The target was a DUF3906 domain-containing protein from Bacillaceae, possibly a single domain of it.

Target sequence: MNTYRIQMNCGQIAYLCDFFSQYEDEQIQTVLLSANRVQAVFEAKTPLDIEEAVKHLKQVFQLSKFGPGLYFTIKNM

Starting antibody Fv, with heavy (HC) and light (LC) chains each numbered sequentially: VH: QVQLQESGPGLVKPSETLSLTCTVSGSPLSLLTIHWVRQPPGKGLEGLGVIYVVGNTHYNSALMSRVTISKDNSKSQVSLKMSSLTAADTAVYYCARGNDSKGFQVWGQGTTVTVSS VL: DIQMTQSPSSLSASLGDRVTISCSASQGIGNYLNWYQQKPDGTVKLLIYYTSRLYSGVPSRFSGSGSGTDYTLTISSLQPEDIATYYCQQDLGYIYTFGGGTKLEIK

Predicted starting complex, target first:
């Protein structure tokens, strides 16, 4: 089980905060640590390595209700 | 373990402003999206609006001119204000925790508001 | 606004029966459909979200299905504690709308 700090950026950061503030699926858990108007930082706990974790987070949000309409980035800190 | 508890005046007069408070425990309010829902006597559930994690809001279009939702993370409180009350606003008012597309997972027990002269 | 229509408005069934409640949306909602149980004392609980995902702690006798505009809640074997009113809800948009409810009683 790995713990990462994950930074997300979006002009509509509120939707990422809403989705990931206390997110959990079979692969990953995230908790919101901090946010401003365009950026948020999360703690992620997962058995995935960092590259797979970032890819998974991008995928789950892109497939969610608001993801297809938003331009966002997700990266390891 | 998130718990929500509504509180409010119970009885209010027509034309006045309703003020309700949802008090959150078991998790920091800064992590939660909170919705307000009401249920008139003998009727179904009606969503009033939402305040998201970072504080932005959306309101039911039929009510948006009269409803304001705000919060104070340091007090773990969400506020609902509704102006220009009429008898049609008599209902049980609930707050609920519902982060994006995962349903309203935690509900308060509700508080009854009666609008009467 | 997306209108949600539930049927039947009330239902009476025997213990152990399979119970089915229908919910119809005025437009396609992409499986963004939730089910709630409201007990007679007013307590509301989530049963199912995103059409078929069972919320934690909900008994496995509850299940959901559907797509597009038509969705179904099923109770495979009715238990005494299932006396309640059931609501569907769409959460596709910013403001979520509920069905009119289905009151379930035991014969």
């Amino acid at each position: 089980m790995n713990t990462y700090r994950i930074q997300m950026n979006c002009g509509q950061i509120a939707y990422l905060c809403d989705f990931f503030s206390q997110y959990e699926d079979e692969q990953i858990q995230t908790v919101l640590l901090s946010a401003n108007r365009v950026q948020a930082v999360f703690e992620a706990k997962t058995p995935l390595d960092i590259e797979e974790a970032v890819k998974h987070l991008k995928q789950v949000f892109q497939l969610s209700k608001f993801g297809p309409g938003l331009y966002f980035t997700i990266k390891n800190m | 373990q998130v718990q929500l508890q509504e509180s409010g005046p119970g009885l209010v007069k027509p034309s006045e402003t309703l003020s309700l408070t949802c008090t959150v425990s078991g998790s920091p309010l800064s992590l939660l999206t909170i919705h307000w829902v009401r249920q008139p006597p003998g009727k179904g559930l009606e969503g009033l609006g939402v305040i998201y994690v970072v504080g932005n809001t959306h309101y039911n279009s039929a009510l948006m001119s009269r409803v304001t939702i705000s919060k104070d993370n340091s007090k773990s409180q969400v506020s609902l204000k509704m102006s220009s009350l009429t008898a049609a606003d008599t209902a049980v008012y609930y707050c609920a925790r519902g982060n994006d597309s995962k349903g309203f997972q935690v509900w308060g027990q509700g508080t009854t508001v009666t609008v009467s002269s | 606004d997306i209108q949600m229509t539930q049927s039947p408005s009330s239902l009476s069934a025997s213990l152990g029966d399979r119970v089915t409640i229908s919910c119809s949306a005025s437009q396609g909602i992409g499986n963004y459909l939730n089910w709630y149980q409201q007990k007679p004392d007013g307590t509301v609980k989530l049963l199912i979200y995103y059409t078929s995902r069972l919320y934690s702690g909900v008994p496995s006798r509850f299940s959901g299905s559907g797509s597009g505009t038509d969705y179904t809640l099923t109770i495979s074997s009715l238990q005494p504690e299932d006396i309640a009113t059931y609501y569907c809800q769409q959460d596709l948009g910013y403001i979520y709308t509920f069905g009119g409810g289905t009151k379930l009683e035991i014969k």

All structures and binding outcomes here were computed, and none was measured.

## Mutant 1: HC Q105D

Following HC Q105D, the target was predicted to be bound better than by the starting Fv, so this became the working design. In CDR-H3, glutamine had made no steady contact, whereas aspartate hydrogen-bonded to target Q22, whose amide suits a carboxylate partner. The pose also shifted: HC S27 and L31 left Q22, while HC L31, Y52 and V53 gained packing on target L33, A14 and L32, respectively.

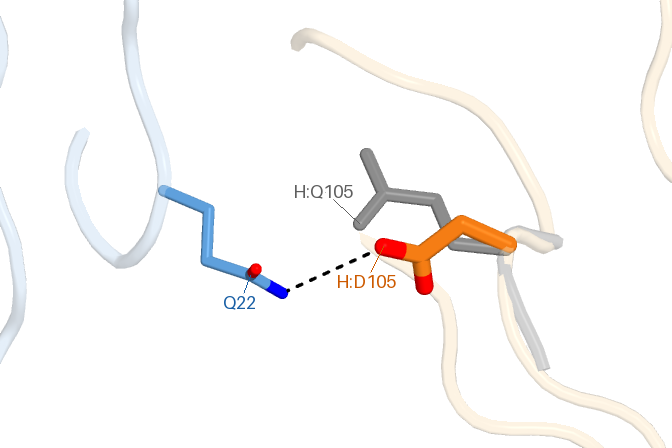
HC Q105D beside target Q22, with the old binder laid onto the new pose, the old side chain gray, the new one orange and target residues blue. Dashes in these pictures mark polar contacts in a single prediction; a bond that most other predictions lack is treated as absent in the text.

## Mutant 2: HC R97I + HC D100E + LC D91S

The HC R97I + HC D100E + LC D91S variant was dropped, with weaker predicted binding. In CDR-H3, isoleucine lost the arginine's packing on target Q22, and glutamate lost the aspartate's salt bridge to target K65. In CDR-L3, position 91 lost its backbone hydrogen bond to K65. No single swap could be blamed.

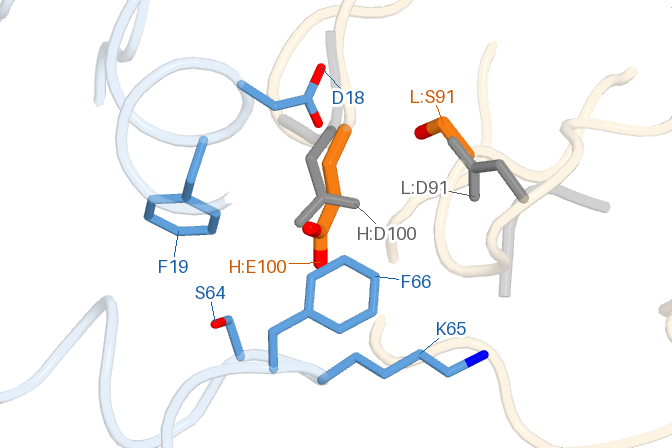
HC D100E and LC D91S with target D18, F19 and K65.

## Mutant 3: HC N99K

Predicted affinity for HC N99K fell sharply. This CDR-H3 asparagine had packed on target D18, but lysine only grazed Q22, and the packing gained in mutant 1 disappeared. A long, charged side chain probably fitted poorly here, despite the acidic D18 nearby.

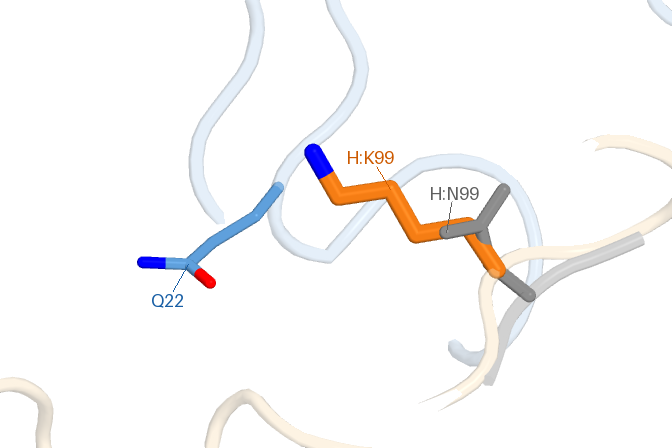
HC N99K near target Q22, with the old binder laid onto the new pose.

## Mutant 4: HC S101F

With HC S101F, modelled binding was far worse than for the working design. The CDR-H3 serine had hydrogen-bonded to the backbone of target F19 and packed against F19 and Y23. The mutant could not be placed reliably, so its contacts were unknown. Phenylalanine lacks the hydroxyl and was plausibly too bulky.

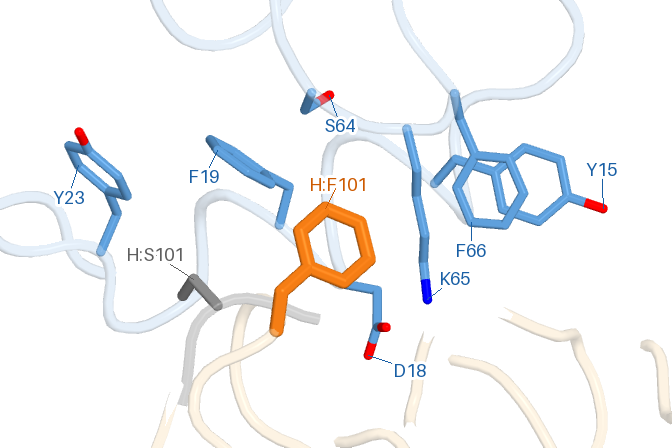
HC S101F laid onto the earlier pose, with target residues including F19 and Y23.

## Mutant 5: HC D105A

HC D105A was discarded, as it was expected to bind far worse. Alanine could not keep the hydrogen bond to target Q22, and the packing on target A14, L32 and L33 gained in mutant 1 went too. Since glutamine had also fared worse, aspartate's bond to Q22 seemed to help hold the favored pose.

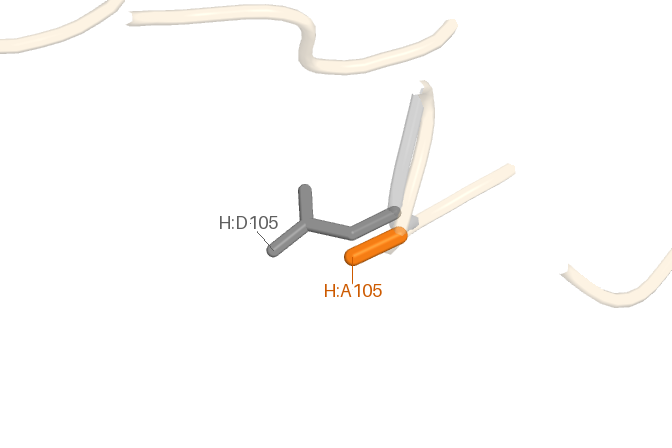
HC D105A with the old binder laid onto the new pose and no target residue close enough to draw.

## Mutant 6: HC G98K

Computed affinity for HC G98K went down. Glycine had only brushed target D18, while lysine put a positive charge near target K65. Its CDR-H3 neighbors lost contacts with target D18 and F19, although LC D91 gained a salt bridge to K65. Repulsion or distortion of the loop may have outweighed that gain.

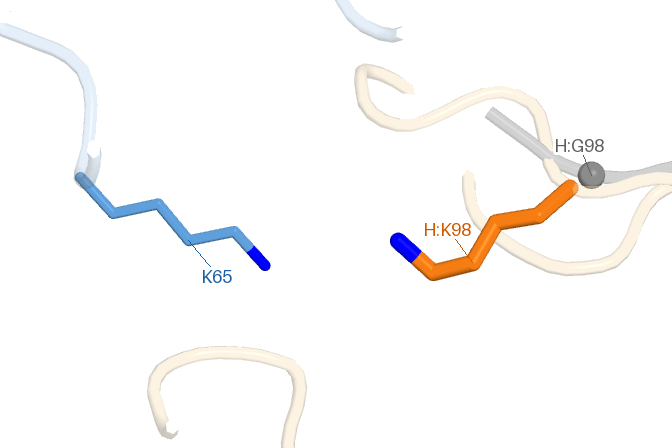
HC G98K near target K65.

## Mutant 7: HC N99S

Following HC N99S, the target was predicted to be bound better, and the swap joined the working design. Asparagine's packing on target D18 gave way to light contact with D18, S21 and Q22. The contacts did not explain the gain, but together with N99K it suggested that a small side chain fitted best.

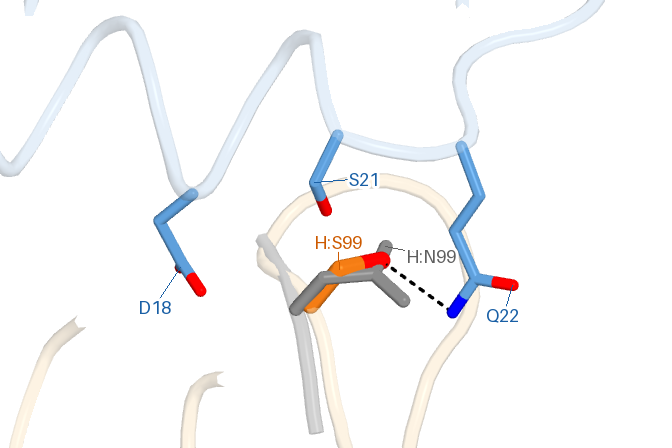
HC N99S with target D18, S21 and Q22.

## Mutant 8: LC Y96F

LC Y96F was set aside for weaker modelled binding. The CDR-L3 tyrosine had lain at the edge of target D18 and K65, and phenylalanine stayed just within reach of K65 alone. The hydroxyl may have suited these charged surroundings, though such faint contacts left the reason uncertain.

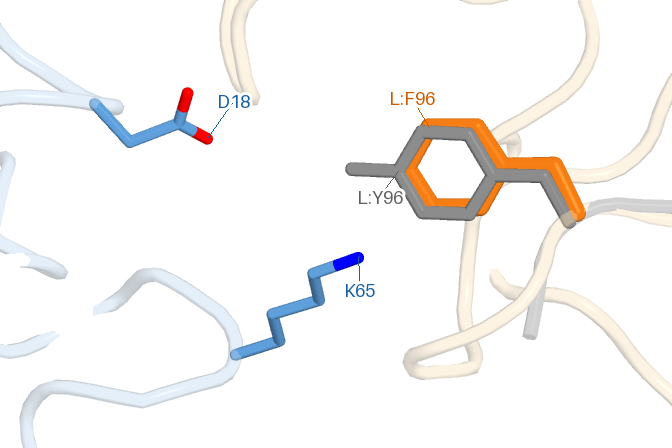
LC Y96F with target D18 and K65.

## Mutant 9: HC K102N

Predicted affinity for HC K102N dropped steeply. The CDR-H3 lysine had packed on target Q22 and formed a salt bridge with E24 on the same strand. No trustworthy pose emerged for the mutant. Asparagine, shorter and neutral, presumably lacked the reach and charge to pair with E24.

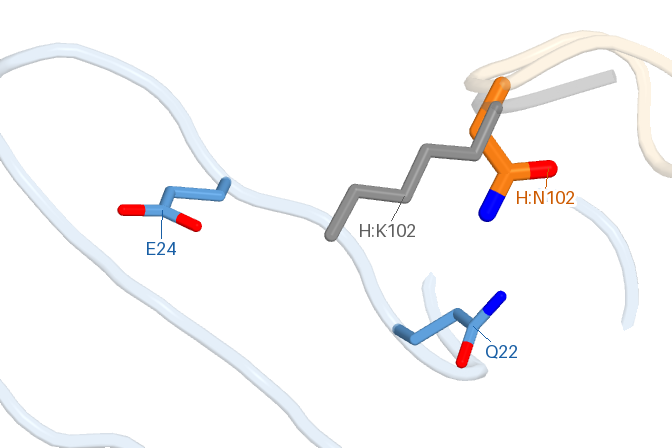
HC K102N with target Q22 and E24.

## Mutant 10: LC D91N

With LC D91N, computed binding improved, and the swap was carried forward. Both residues hydrogen-bonded to target K65 through their backbone, which needs no side-chain charge. Elsewhere, HC Y52, R97 and S99 gained packing on target Y15, Q22 and D18, respectively, while HC D100 loosened from D18 and F19. The benefit may have been indirect.

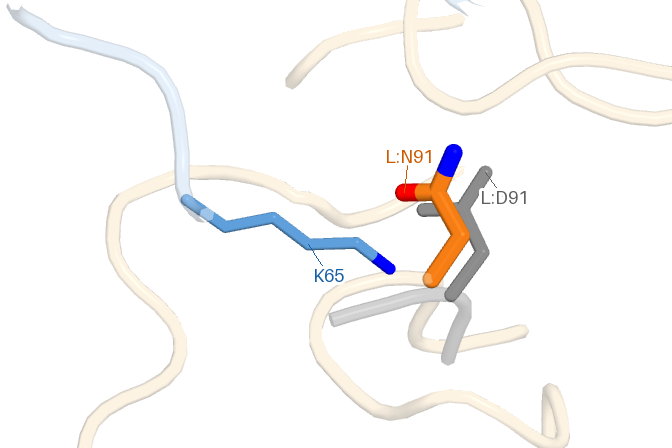
LC D91N beside target K65.

## Mutant 11: LC Y55H

LC Y55H brought no clear gain or loss in predicted binding and was not kept. Neither tyrosine nor histidine at this CDR-L2 position touched the target steadily, which fitted the neutral result.

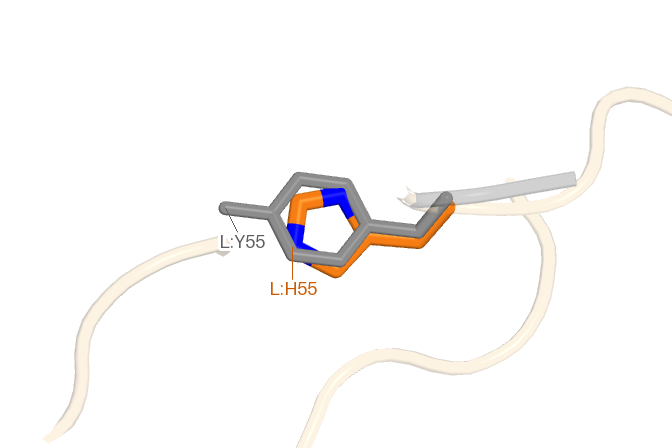
LC Y55H, with no target residue close enough to draw.

## Mutant 12: LC Y94I

Expected affinity for LC Y94I stayed about the same, and the working design kept its tyrosine. That CDR-L3 ring had packed on target Y15 and F66, whereas isoleucine only skimmed F66. The aromatic packing apparently contributed little.

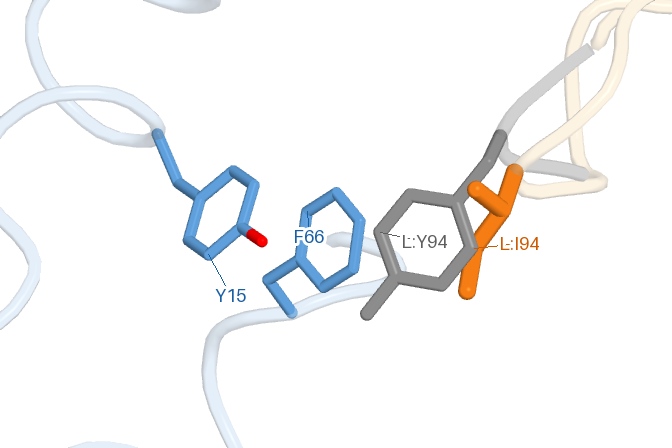
LC Y94I with target Y15 and F66.

## Mutant 13: HC H58N

Following HC H58N, the target was predicted to be bound about as well as before, and the swap was left out. The CDR-H2 histidine had hydrogen-bonded to target Y15, which asparagine scarcely reached. That bond therefore looked dispensable.

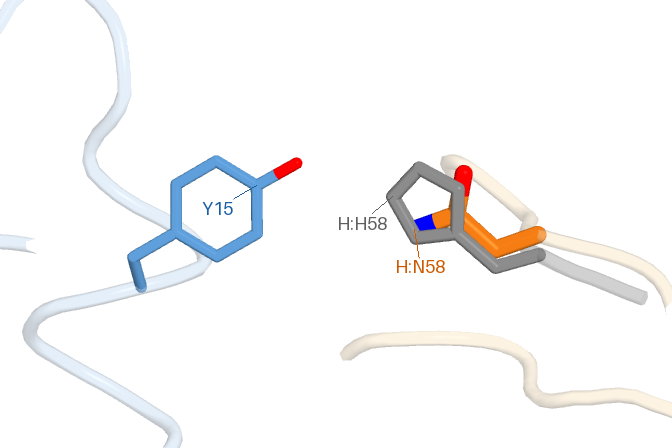
HC H58N near target Y15.

## Mutant 14: HC T33F

HC T33F was dropped, with far weaker computed binding. The CDR-H1 threonine had hydrogen-bonded to target D18 and packed on it. Phenylalanine packed on C17 and D18 but offered the carboxylate no hydrogen bond. HC V53, H58 and S99 also lost contacts with this helix, suggesting that the ring crowded its neighbors.

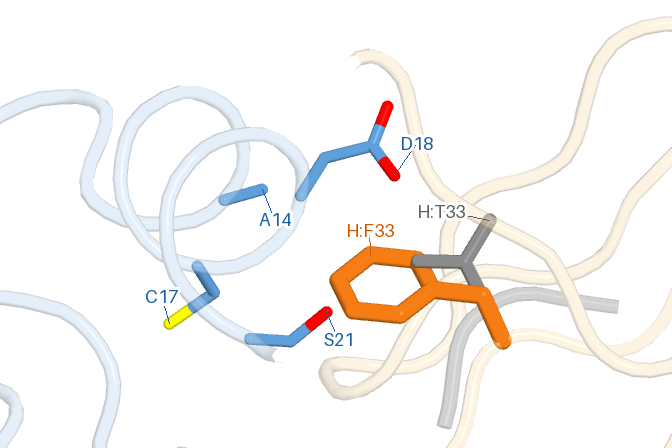
HC T33F with target A14, C17, D18 and S21.

## Mutant 15: HC F104L + LC Y55H + LC L92R

Predicted affinity for HC F104L + LC Y55H + LC L92R went up, and all three swaps were kept. HC 104, in CDR-H3, and LC 55 made no steady target contact before or after. In CDR-L3, arginine retained the leucine's packing and backbone hydrogen bond with target K65. The contacts did not account for the gain. Y55H alone had been neutral, but neither of the other swaps was isolated.

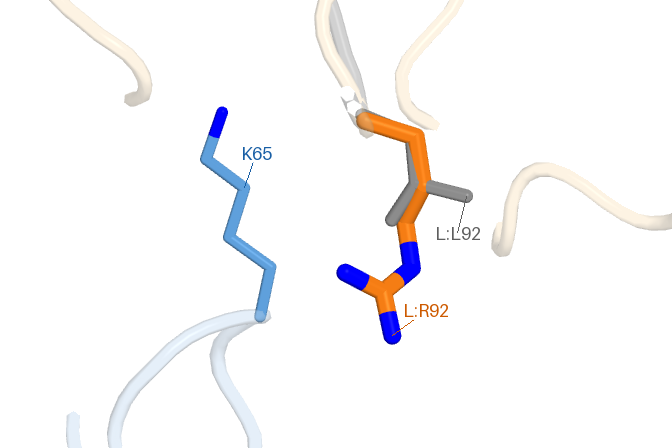
LC L92R beside target K65.

## The final design

Mutant 15 was the best overall, with a confidently modelled interface and far better predicted binding than the start. It carried HC N99S + F104L + Q105D and LC Y55H + D91N + L92R.

Final sequence: VH: QVQLQESGPGLVKPSETLSLTCTVSGSPLSLLTIHWVRQPPGKGLEGLGVIYVVGNTHYNSALMSRVTISKDNSKSQVSLKMSSLTAADTAVYYCARGSDSKGLDVWGQGTTVTVSS VL: DIQMTQSPSSLSASLGDRVTISCSASQGIGNYLNWYQQKPDGTVKLLIYYTSRLHSGVPSRFSGSGSGTDYTLTISSLQPEDIATYYCQQNRGYIYTFGGGTKLEIK

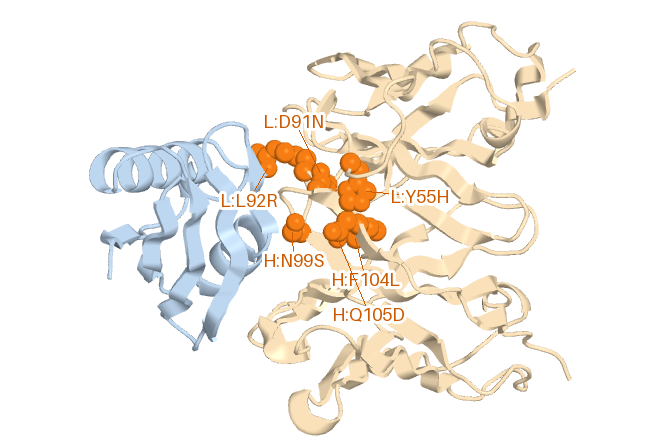
The whole final complex, with the target pale blue, the binder pale orange and side chains that differ from the start as orange spheres.

## What the target wanted

The predictions favored a polar CDR-H3 fitted to the end of the target helix and the following strand. That meant aspartate at HC 105 for target Q22, a long, positive lysine at HC 102 for E24, and small residues at HC 98, 99 and 101, the last bonding to the F19 backbone. Target D18 was better served by the hydroxyl of HC T33 than by an aromatic ring.

Target K65 was held by a salt bridge from HC D100, by LC Y32 and by the backbone of LC 91 to 93, with asparagine preferred to aspartate at 91. Tyrosine was favored over phenylalanine at nearby LC 96. HC L31, Y52, V53 and V54 supplied hydrophobic packing on the target helix and on L32 and L33, though none was varied. HC 58, LC 55 and LC 94 tolerated the swaps tried.

The predictions argued against phenylalanine at HC 33 or 101, lysine at HC 98 or 99, and removing the charge at HC 102 or 105.